# Side-chain replacements in a minibinder against a Chitinophaga DUF4279 protein

The target was a DUF4279 domain-containing protein from Chitinophaga.

Target sequence: MPCNLRITGKDFDISSFLSGTELLVVKTGSKGEPRSPLRPNGEKLPYTFLTIETSRAEFGDFDTQVKDTIVYFQMHREQLLQIKETKGIDQVSLDFGIESSEDQFSQQIFLPVELIGLAAELGISIQISIYRGEYH

Starting binder sequence: MKIPIDEEQLEDILEAALPDLPESQLDYLEYLIRKALKKGRLDTIMKVRFGDIEVDLKVFREGDGYFVDIDVRRVR

Predicted structure:
Amino acid sequence: MPCNLRITGKDFDISSFLSGTELLVVKTGSKGEPRSPLRPNGEKLPYTFLTIETSRAEFGDFDTQVKDTIVYFQMHREQLLQIKETKGIDQVSLDFGIESSEDQFSQQIFLPVELIGLAAELGISIQISIYRGEYH
Amino acid sequence: MKIPIDEEQLEDILEAALPDLPESQLDYLEYLIRKALKKGRLDTIMKVRFGDIEVDLKVFREGDGYFVDIDVRRVR
């Protein structure tokens, strides 16, 4: 899914952070474990991470990703405020995944002040990832 | 490389096959593969550029199963 909140840290204790939460965790990984369980001798994770889905909207629907994320941050504000109180968290970013189209002159990205204010309060950086696929 | 499409393991299979790509780029490739299956868009090459890397994806049917052929190359 293209719209995810990712929390990472070298000394991040996921179990302690998630205790008693209702956050929609979609993926976790622990420092020192293989990045992929299918490659046990491959690359090891350099830090622990937690991925939370803030929207189920697809790559083509940025507006819904934003609206859903605002609601998600408001609904879980008290739990997400714990990010600032959690030792071992090194980085917190919200990634919006957007598919651009060959048929468009331009594509405008609008971030409502409401989202910006919530992200700043929670200590969350905003990342926008723009992808383009071509068919042959 | 030819990879069987297993809906429960597709993310893990892509991550193992393309260990140099960050999770966000793998998520987009997964999205393209799933969209191709949903729309029945088979045997068509989908090209994706990630900086100086180009990825070609082709979803196809072989027997009773679906597969993706992935080719990765550096471009300049």

All structures and binding effects described here, however plausible, were computed and not measured.

## Round 1: p.Met46Val

Binder Met46, in strand 2, lay against target Tyr135. Checked in silico, p.Met46Val looked like an upgrade and became the parent sequence, the running best. Valine touched target Gly133 as well as Tyr135, and its branched side chain, well suited to strands, may have steadied this segment.

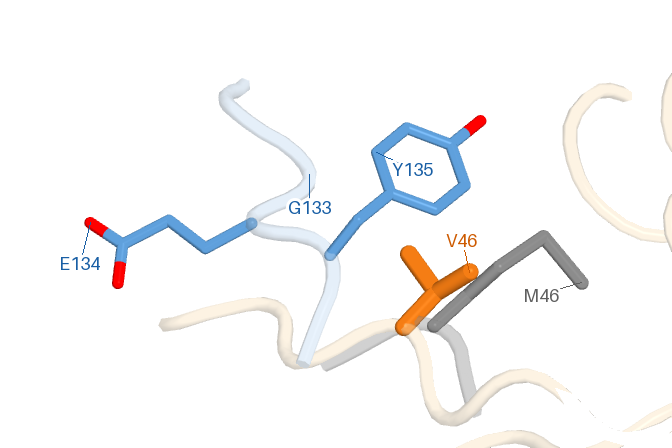
Close-up of p.Met46Val with target Gly133, Glu134 and Tyr135, showing the old side chain in gray, the new in orange and target residues in blue. Each close-up shows one of several predicted models, with close polar atoms joined by dashes; the discussion ignores those that don't recur across predictions.

## Round 2: p.Lys35Arg + p.Lys47Thr

Binder Lys35, in helix 2, formed a salt bridge with target Glu99; Lys47, in strand 2, paired backbones with target Glu134 and touched His136. With both replacements, predicted affinity was higher, and both were carried forward. Arginine preserved the bridge and added a hydrogen bond to target Tyr135, while threonine preserved the pairing and hydrogen-bonded to His136. Either new bond could have helped.

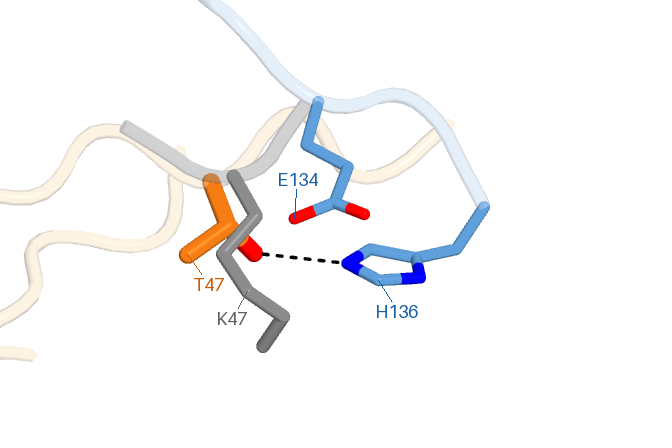
Close-up of p.Lys47Thr with target Glu134 and His136.

## Round 3: p.Phe50Trp

Binder Phe50, in strand 2, rested on target Tyr131. The sequence containing p.Phe50Trp was predicted to bind more loosely and was dropped. Tryptophan only grazed Tyr131, suggesting that the larger ring fitted poorly.

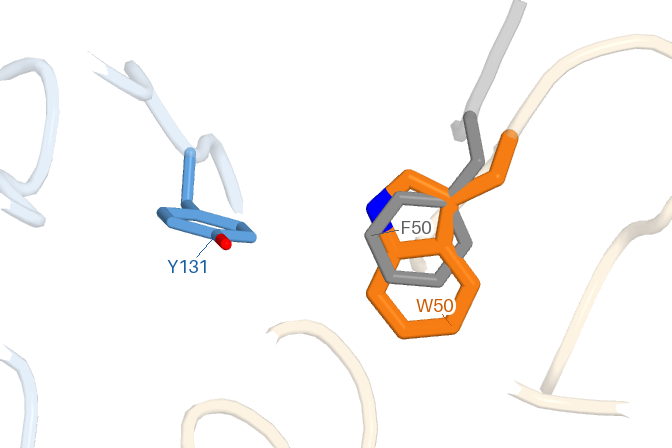
Close-up of p.Phe50Trp with target Tyr131.

## Round 4: p.Asp27Tyr

Binder Asp27, in helix 2, lightly touched target Met1, Asn4 and Phe59. In silico, p.Asp27Tyr made little difference, and the parent sequence stood. Tyrosine packed against Met1, but contact with a possibly mobile chain end seemed worth little.

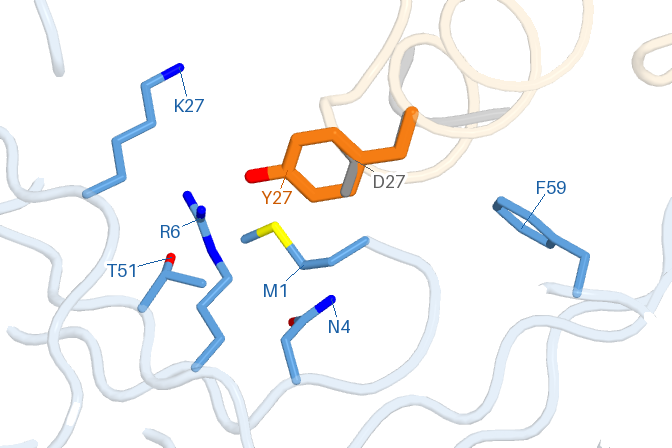
Close-up of p.Asp27Tyr with target Met1, Asn4, Phe59 and nearby residues.

## Round 5: p.Leu21Ala

Binder Leu21, in the loop between the helices, made a backbone hydrogen bond to target Arg35. Once p.Leu21Ala was introduced, predicted affinity fell, so it was rejected. Alanine held no lasting target contact, and binder Ile13 slipped off target Leu38. Since alanine offers the same backbone, leucine's side chain had probably supported the loop's shape.

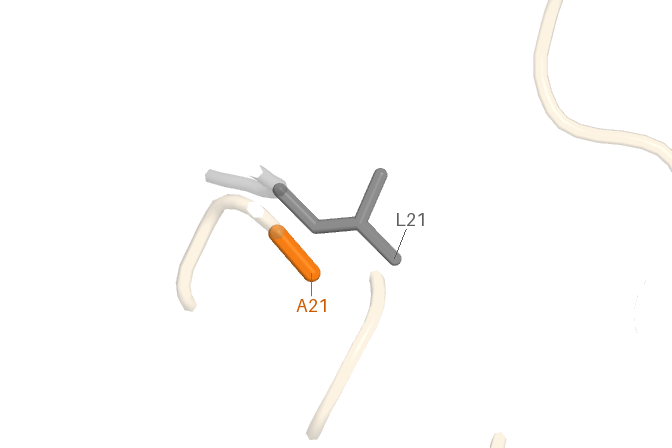
Close-up of p.Leu21Ala, with no target residue near enough to be drawn.

## Round 6: p.Asp12Glu

Binder Asp12, in helix 1, lay against target Pro37 and Leu38 and made a backbone hydrogen bond to Ser36. The p.Asp12Glu sequence bound about as tightly in the model and was not adopted. Glutamate merely brushed Leu38, but binder Glu15 and Ala16 gained packing on the same target loop, perhaps compensating.

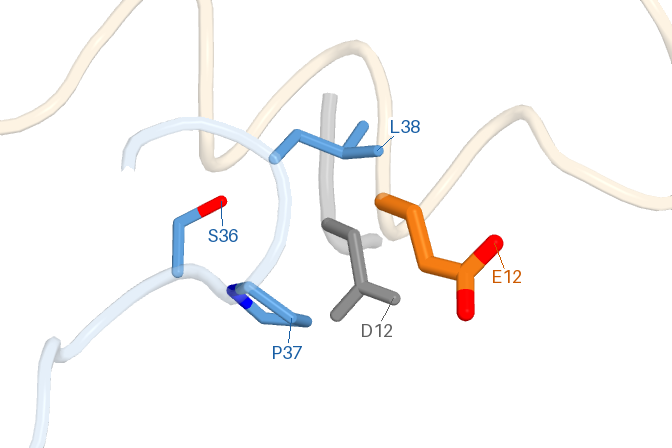
Close-up of p.Asp12Glu with target Ser36, Pro37 and Leu38.

## Round 7: p.Glu23Phe + p.Tyr28Asp + p.Tyr31Phe

In binder helix 2, Glu23 bonded to target Arg6 and Thr51, and Tyr31 touched target Phe59. Tyr28 packed against target Phe59, Glu99, Tyr131 and Arg132, hydrogen-bonding to Glu99 and the Gly133 backbone. Computationally, the trio looked like a severe downgrade and was discarded. The binder could not be placed reliably, leaving new contacts unknown. Exchanging a well-packed ring for a negative charge near Glu99 was a plausible but unisolated cause.

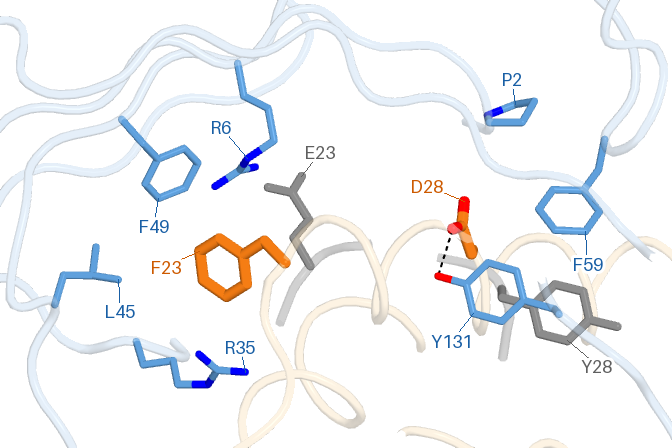
Close-up of p.Tyr28Asp + p.Glu23Phe with target residues including Arg6, Phe49, Phe59 and Tyr131.

## Round 8: p.Glu15Ala + p.Glu23Leu + p.Tyr31Glu

Binder Glu15, in helix 1, and Glu23 formed salt bridges with target Lys27 and Arg6, respectively, and Tyr31 touched target Phe59. With these replacements, computed affinity was lower, and the parent sequence remained. Both bridges disappeared, although binder Asp12 took up Lys27. Leucine found target Phe49, and Glu31 still touched Phe59. The new packing may not have repaid the lost charge pairing.

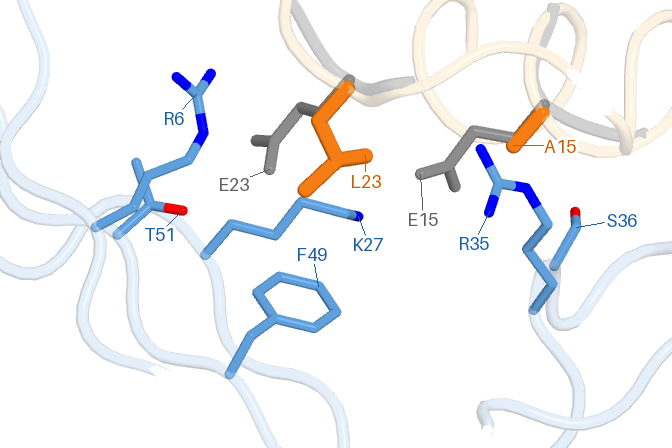
Close-up of p.Glu23Leu + p.Glu15Ala with target residues including Arg6, Lys27 and Phe49.

## Round 9: p.Glu11Phe + p.Gln25Asp + p.Arg41Asn

Binder Glu11, in helix 1, formed a salt bridge with target Lys27; Gln25, in helix 2, grazed target Tyr131; and loop residue Arg41 lay against target Tyr135. The sequence containing all three replacements was predicted to bind more tightly and became the parent sequence. Phenylalanine packed against Lys27 without the bridge, and asparagine scarcely reached Tyr135. Aspartate packed against Tyr131 and hydrogen-bonded to it through backbone and side chain, a possible source of the gain, though it was never tested alone.

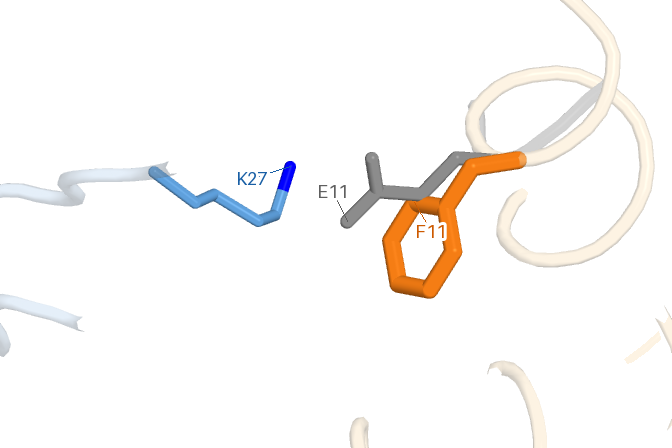
Close-up of p.Glu11Phe with target Lys27.

## Round 10: p.Thr47Asp

Binder Thr47 paired backbones with target Glu134 and hydrogen-bonded to His136. Checked in silico, p.Thr47Asp looked like a major downgrade and was rejected. Both bonds vanished, as did the one from binder Tyr28 to target Gly133. Aspartate favors strands poorly and may also have been repelled by Glu134.

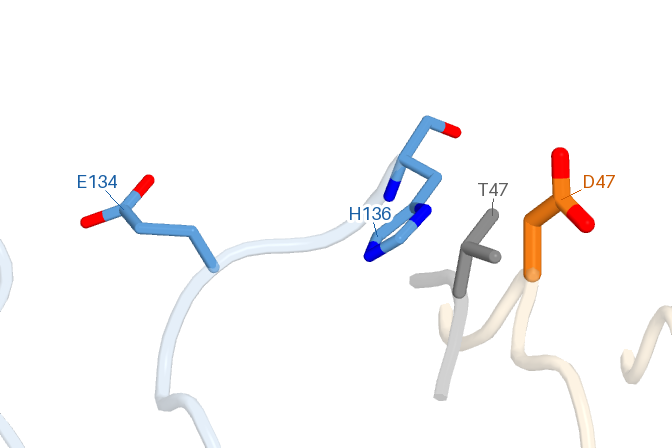
Close-up of p.Thr47Asp with target Glu134 and His136.

## Round 11: p.Pro22His + p.Leu32Phe + p.Phe50Asp

Binder loop residue Pro22 brushed target Arg35, Leu32 in helix 2 brushed target Glu99 and Tyr135, and Phe50 rested on target Tyr131. Once all three were replaced, predicted affinity was much lower, and none was retained. Phe32 packed against Tyr135, but His22 and Asp50 made no stable contact, and target Arg35 lost its bonds to binder Glu15, Pro19 and Leu21. Removing either the loop-stiffening proline or the ring at position 50 could have been responsible.

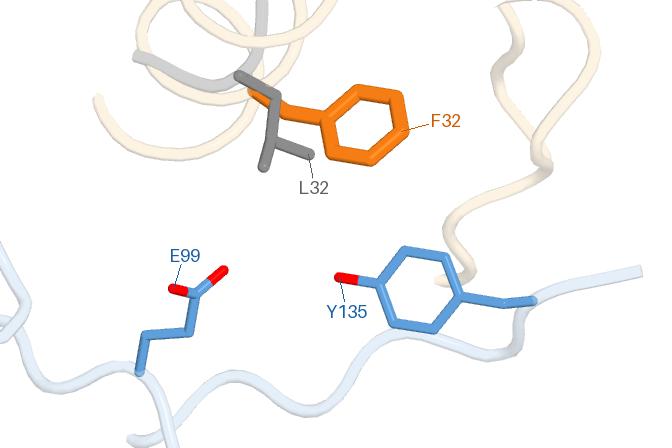
Close-up of p.Leu32Phe with target Glu99 and Tyr135.

## Round 12: p.Ile13Leu + p.Leu21Tyr + p.Glu23Ser

Binder Ile13, in helix 1, grazed target Leu38; Leu21 bonded to target Arg35; and Glu23 engaged target Arg6 and Thr51. The modelled triple variant bound far more loosely and was set aside. Leu13 packed against Leu38 and Tyr21 preserved the backbone bond, but serine, short and uncharged, hardly reached Arg6. The missing salt bridge was a likely contributor.

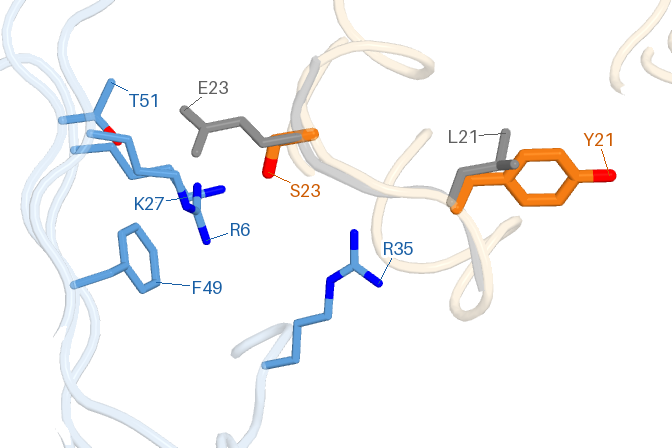
Close-up of p.Glu23Ser + p.Leu21Tyr with target residues including Arg6, Arg35 and Thr51.

## Round 13: p.Glu15Val

Binder Glu15 formed salt bridges with target Lys27 and Arg35. In silico, p.Glu15Val looked like an even trade, leaving the parent sequence in place. Valine packed against target Arg35 and Ser36, and binder Asp12 regained contacts with Ser36 and Pro37. These gains apparently offset the loss of both bridges and of the binder loop's backbone bonds to Arg35.

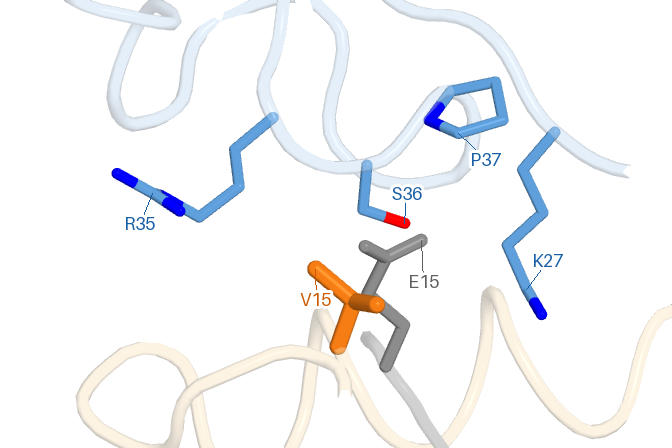
Close-up of p.Glu15Val with target Lys27, Arg35, Ser36 and Pro37.

## Round 14: p.Asn41Gly + p.Val48Asn

Binder Asn41 lightly touched target Tyr135, and Val48, in strand 2, lightly touched target Arg132 and Gly133. With both replacements, predicted affinity dropped sharply, and the pair was rejected. Glycine lost contact, while Asn48 remained marginal. Binder Ser24, Thr44 and Val46 also lost target contacts, suggesting that a looser loop or a weaker strand had disturbed the fold.

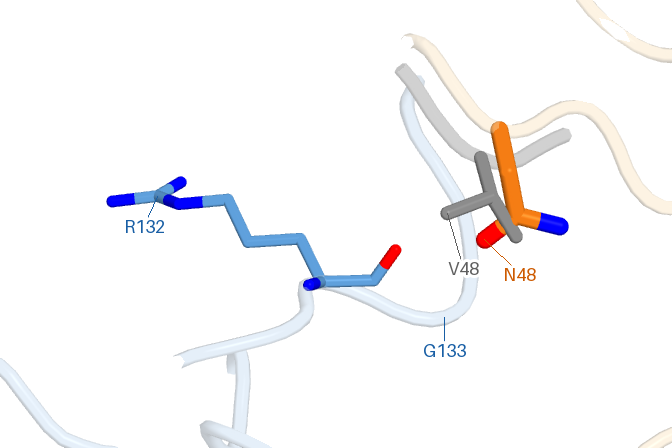
Close-up of p.Val48Asn with target Arg132 and Gly133.

## Round 15: p.Tyr28His + p.Ile45His

Binder Tyr28 lay among target Phe59, Glu99 and Tyr131, bonding to Glu99 and Gly133, while loop residue Ile45 paired backbones with target His136. The double variant was predicted to bind much more loosely and was dropped. His45 preserved the pairing and His28 the Glu99 bond, but the Gly133 bond disappeared, along with bonds from binder Ser24 and Asp25 to Tyr131. Histidine was perhaps too short for position 28, though the replacements were not separated.

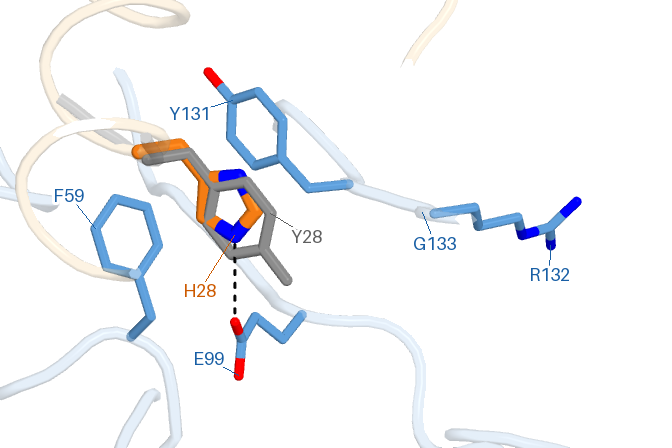
Close-up of p.Tyr28His with target Phe59, Glu99, Tyr131, Arg132 and Gly133.

## Round 16: p.Ser24Gly

Binder Ser24, in helix 2, hydrogen-bonded to target Tyr131 through both backbone and side chain. Checked computationally, p.Ser24Gly looked like an improvement and entered the parent sequence. Glycine retained the backbone bond, and binder Tyr28 regained packing against target Arg132. Removing the side chain may have let the helix settle closer.

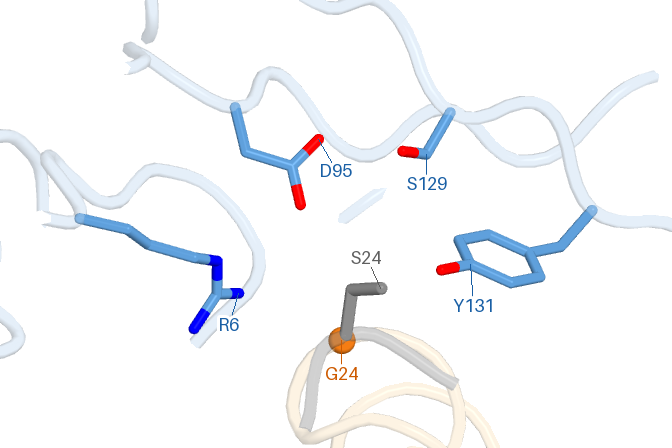
Close-up of p.Ser24Gly with target Arg6, Asp95, Ser129 and Tyr131.

## Round 17: p.Glu15Ala + p.Tyr28Phe + p.Thr47Arg

Binder Glu15 bridged target Lys27 and Arg35, Tyr28 hydrogen-bonded to target Glu99 and Gly133, and Thr47 bonded to target Glu134 and His136. Once the three were replaced, computed affinity was far lower, so the parent sequence stood. Alanine lost both bridges, and arginine retained only the Glu134 backbone pairing. Phenylalanine preserved most of the packing but neither hydrogen bond. Because position 15 had tolerated valine, suspicion fell more on the other two replacements.

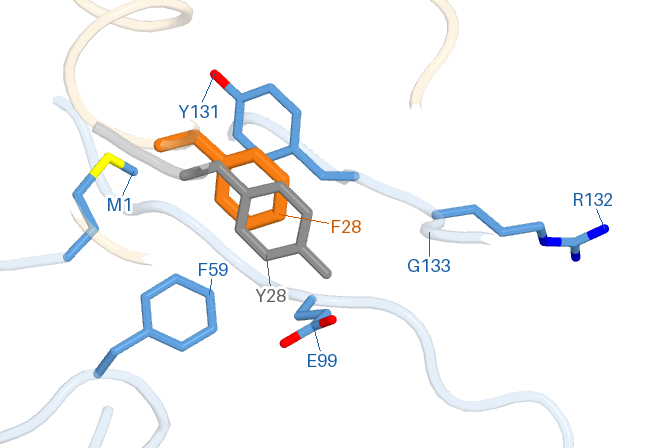
Close-up of p.Tyr28Phe with target residues including Phe59, Glu99, Tyr131 and Gly133.

## Round 18: p.Val46Glu

Binder Val46 packed against target Gly133 and Tyr135. The sequence containing p.Val46Glu bound more loosely in the model and was rejected. Glutamate touched the same residues, although binder Tyr28 left target Arg132. Like the original methionine, it probably supported the strand less well than valine, and it added a charge to a packing site.

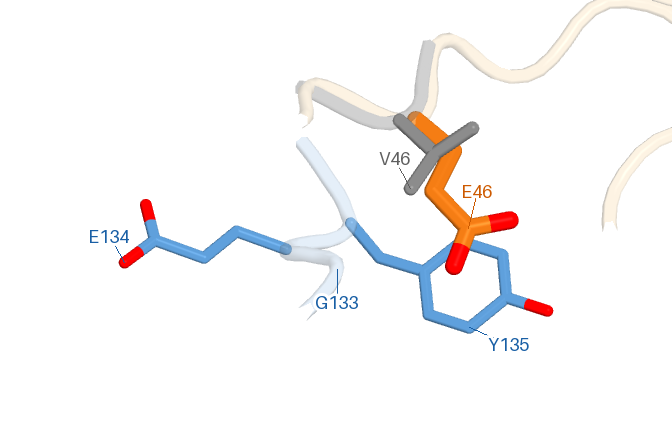
Close-up of p.Val46Glu with target Gly133, Glu134 and Tyr135.

## Round 19: p.Val48Leu

Binder Val48 only grazed target Arg132 and Gly133. In silico, p.Val48Leu looked like a large downgrade and was discarded. Leucine packed against Gly133, but binder Tyr28 lost its bond to that residue and its contact with Arg132, suggesting crowding. Both leucine and asparagine also lack valine's strand-favoring branch next to the backbone.

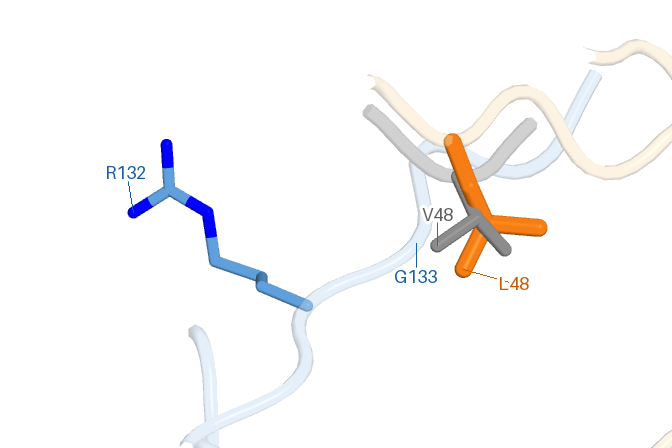
Close-up of p.Val48Leu with target Arg132 and Gly133.

## The final design

The best design came from round 16 and carried p.Glu11Phe + p.Ser24Gly + p.Gln25Asp + p.Lys35Arg + p.Arg41Asn + p.Met46Val + p.Lys47Thr. It was predicted to bind far better than the starting design, with a confidently modelled interface.

Final binder sequence: MKIPIDEEQLFDILEAALPDLPEGDLDYLEYLIRRALKKGNLDTIVTVRFGDIEVDLKVFREGDGYFVDIDVRRVR

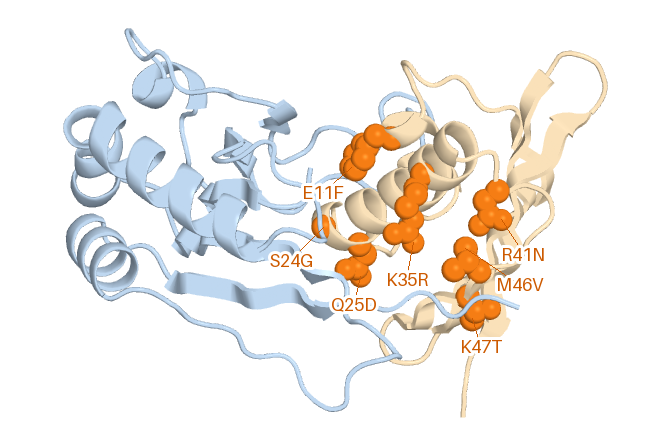
The whole final complex, with the target in pale blue, the binder in pale orange and side chains differing from the start as orange spheres.

## What the predictions favored

The interface centered on target Phe59, Glu99 and the stretch from Tyr131 to His136. In binder helix 2, the predictions favored tyrosine at 28, supplying both a ring and a hydroxyl, and glutamate at 23, facing target Arg6. Every variant altering either fared worse, though always alongside other replacements. Glycine was preferred to serine at 24. Aspartate at 25 and arginine at 35, bonding to target Tyr131 and Glu99 respectively, arrived within favorable combinations.

Along binder strand 2, the predictions favored compact, branched residues, namely Val46, Thr47 and Val48, with backbone pairing from positions 45 and 47 to target His136 and Glu134. Phenylalanine suited position 50 against target Tyr131, and leucine at 21 appeared to support the loop meeting target Arg35. Binder positions 12, 15 and 27 each tolerated a replacement without predicted gain.

The predictions argued against acidic residues at binder positions 46 and 47, extra bulk at 48 or 50, alanine at 21, and changes that pulled binder Tyr28 away from target Gly133.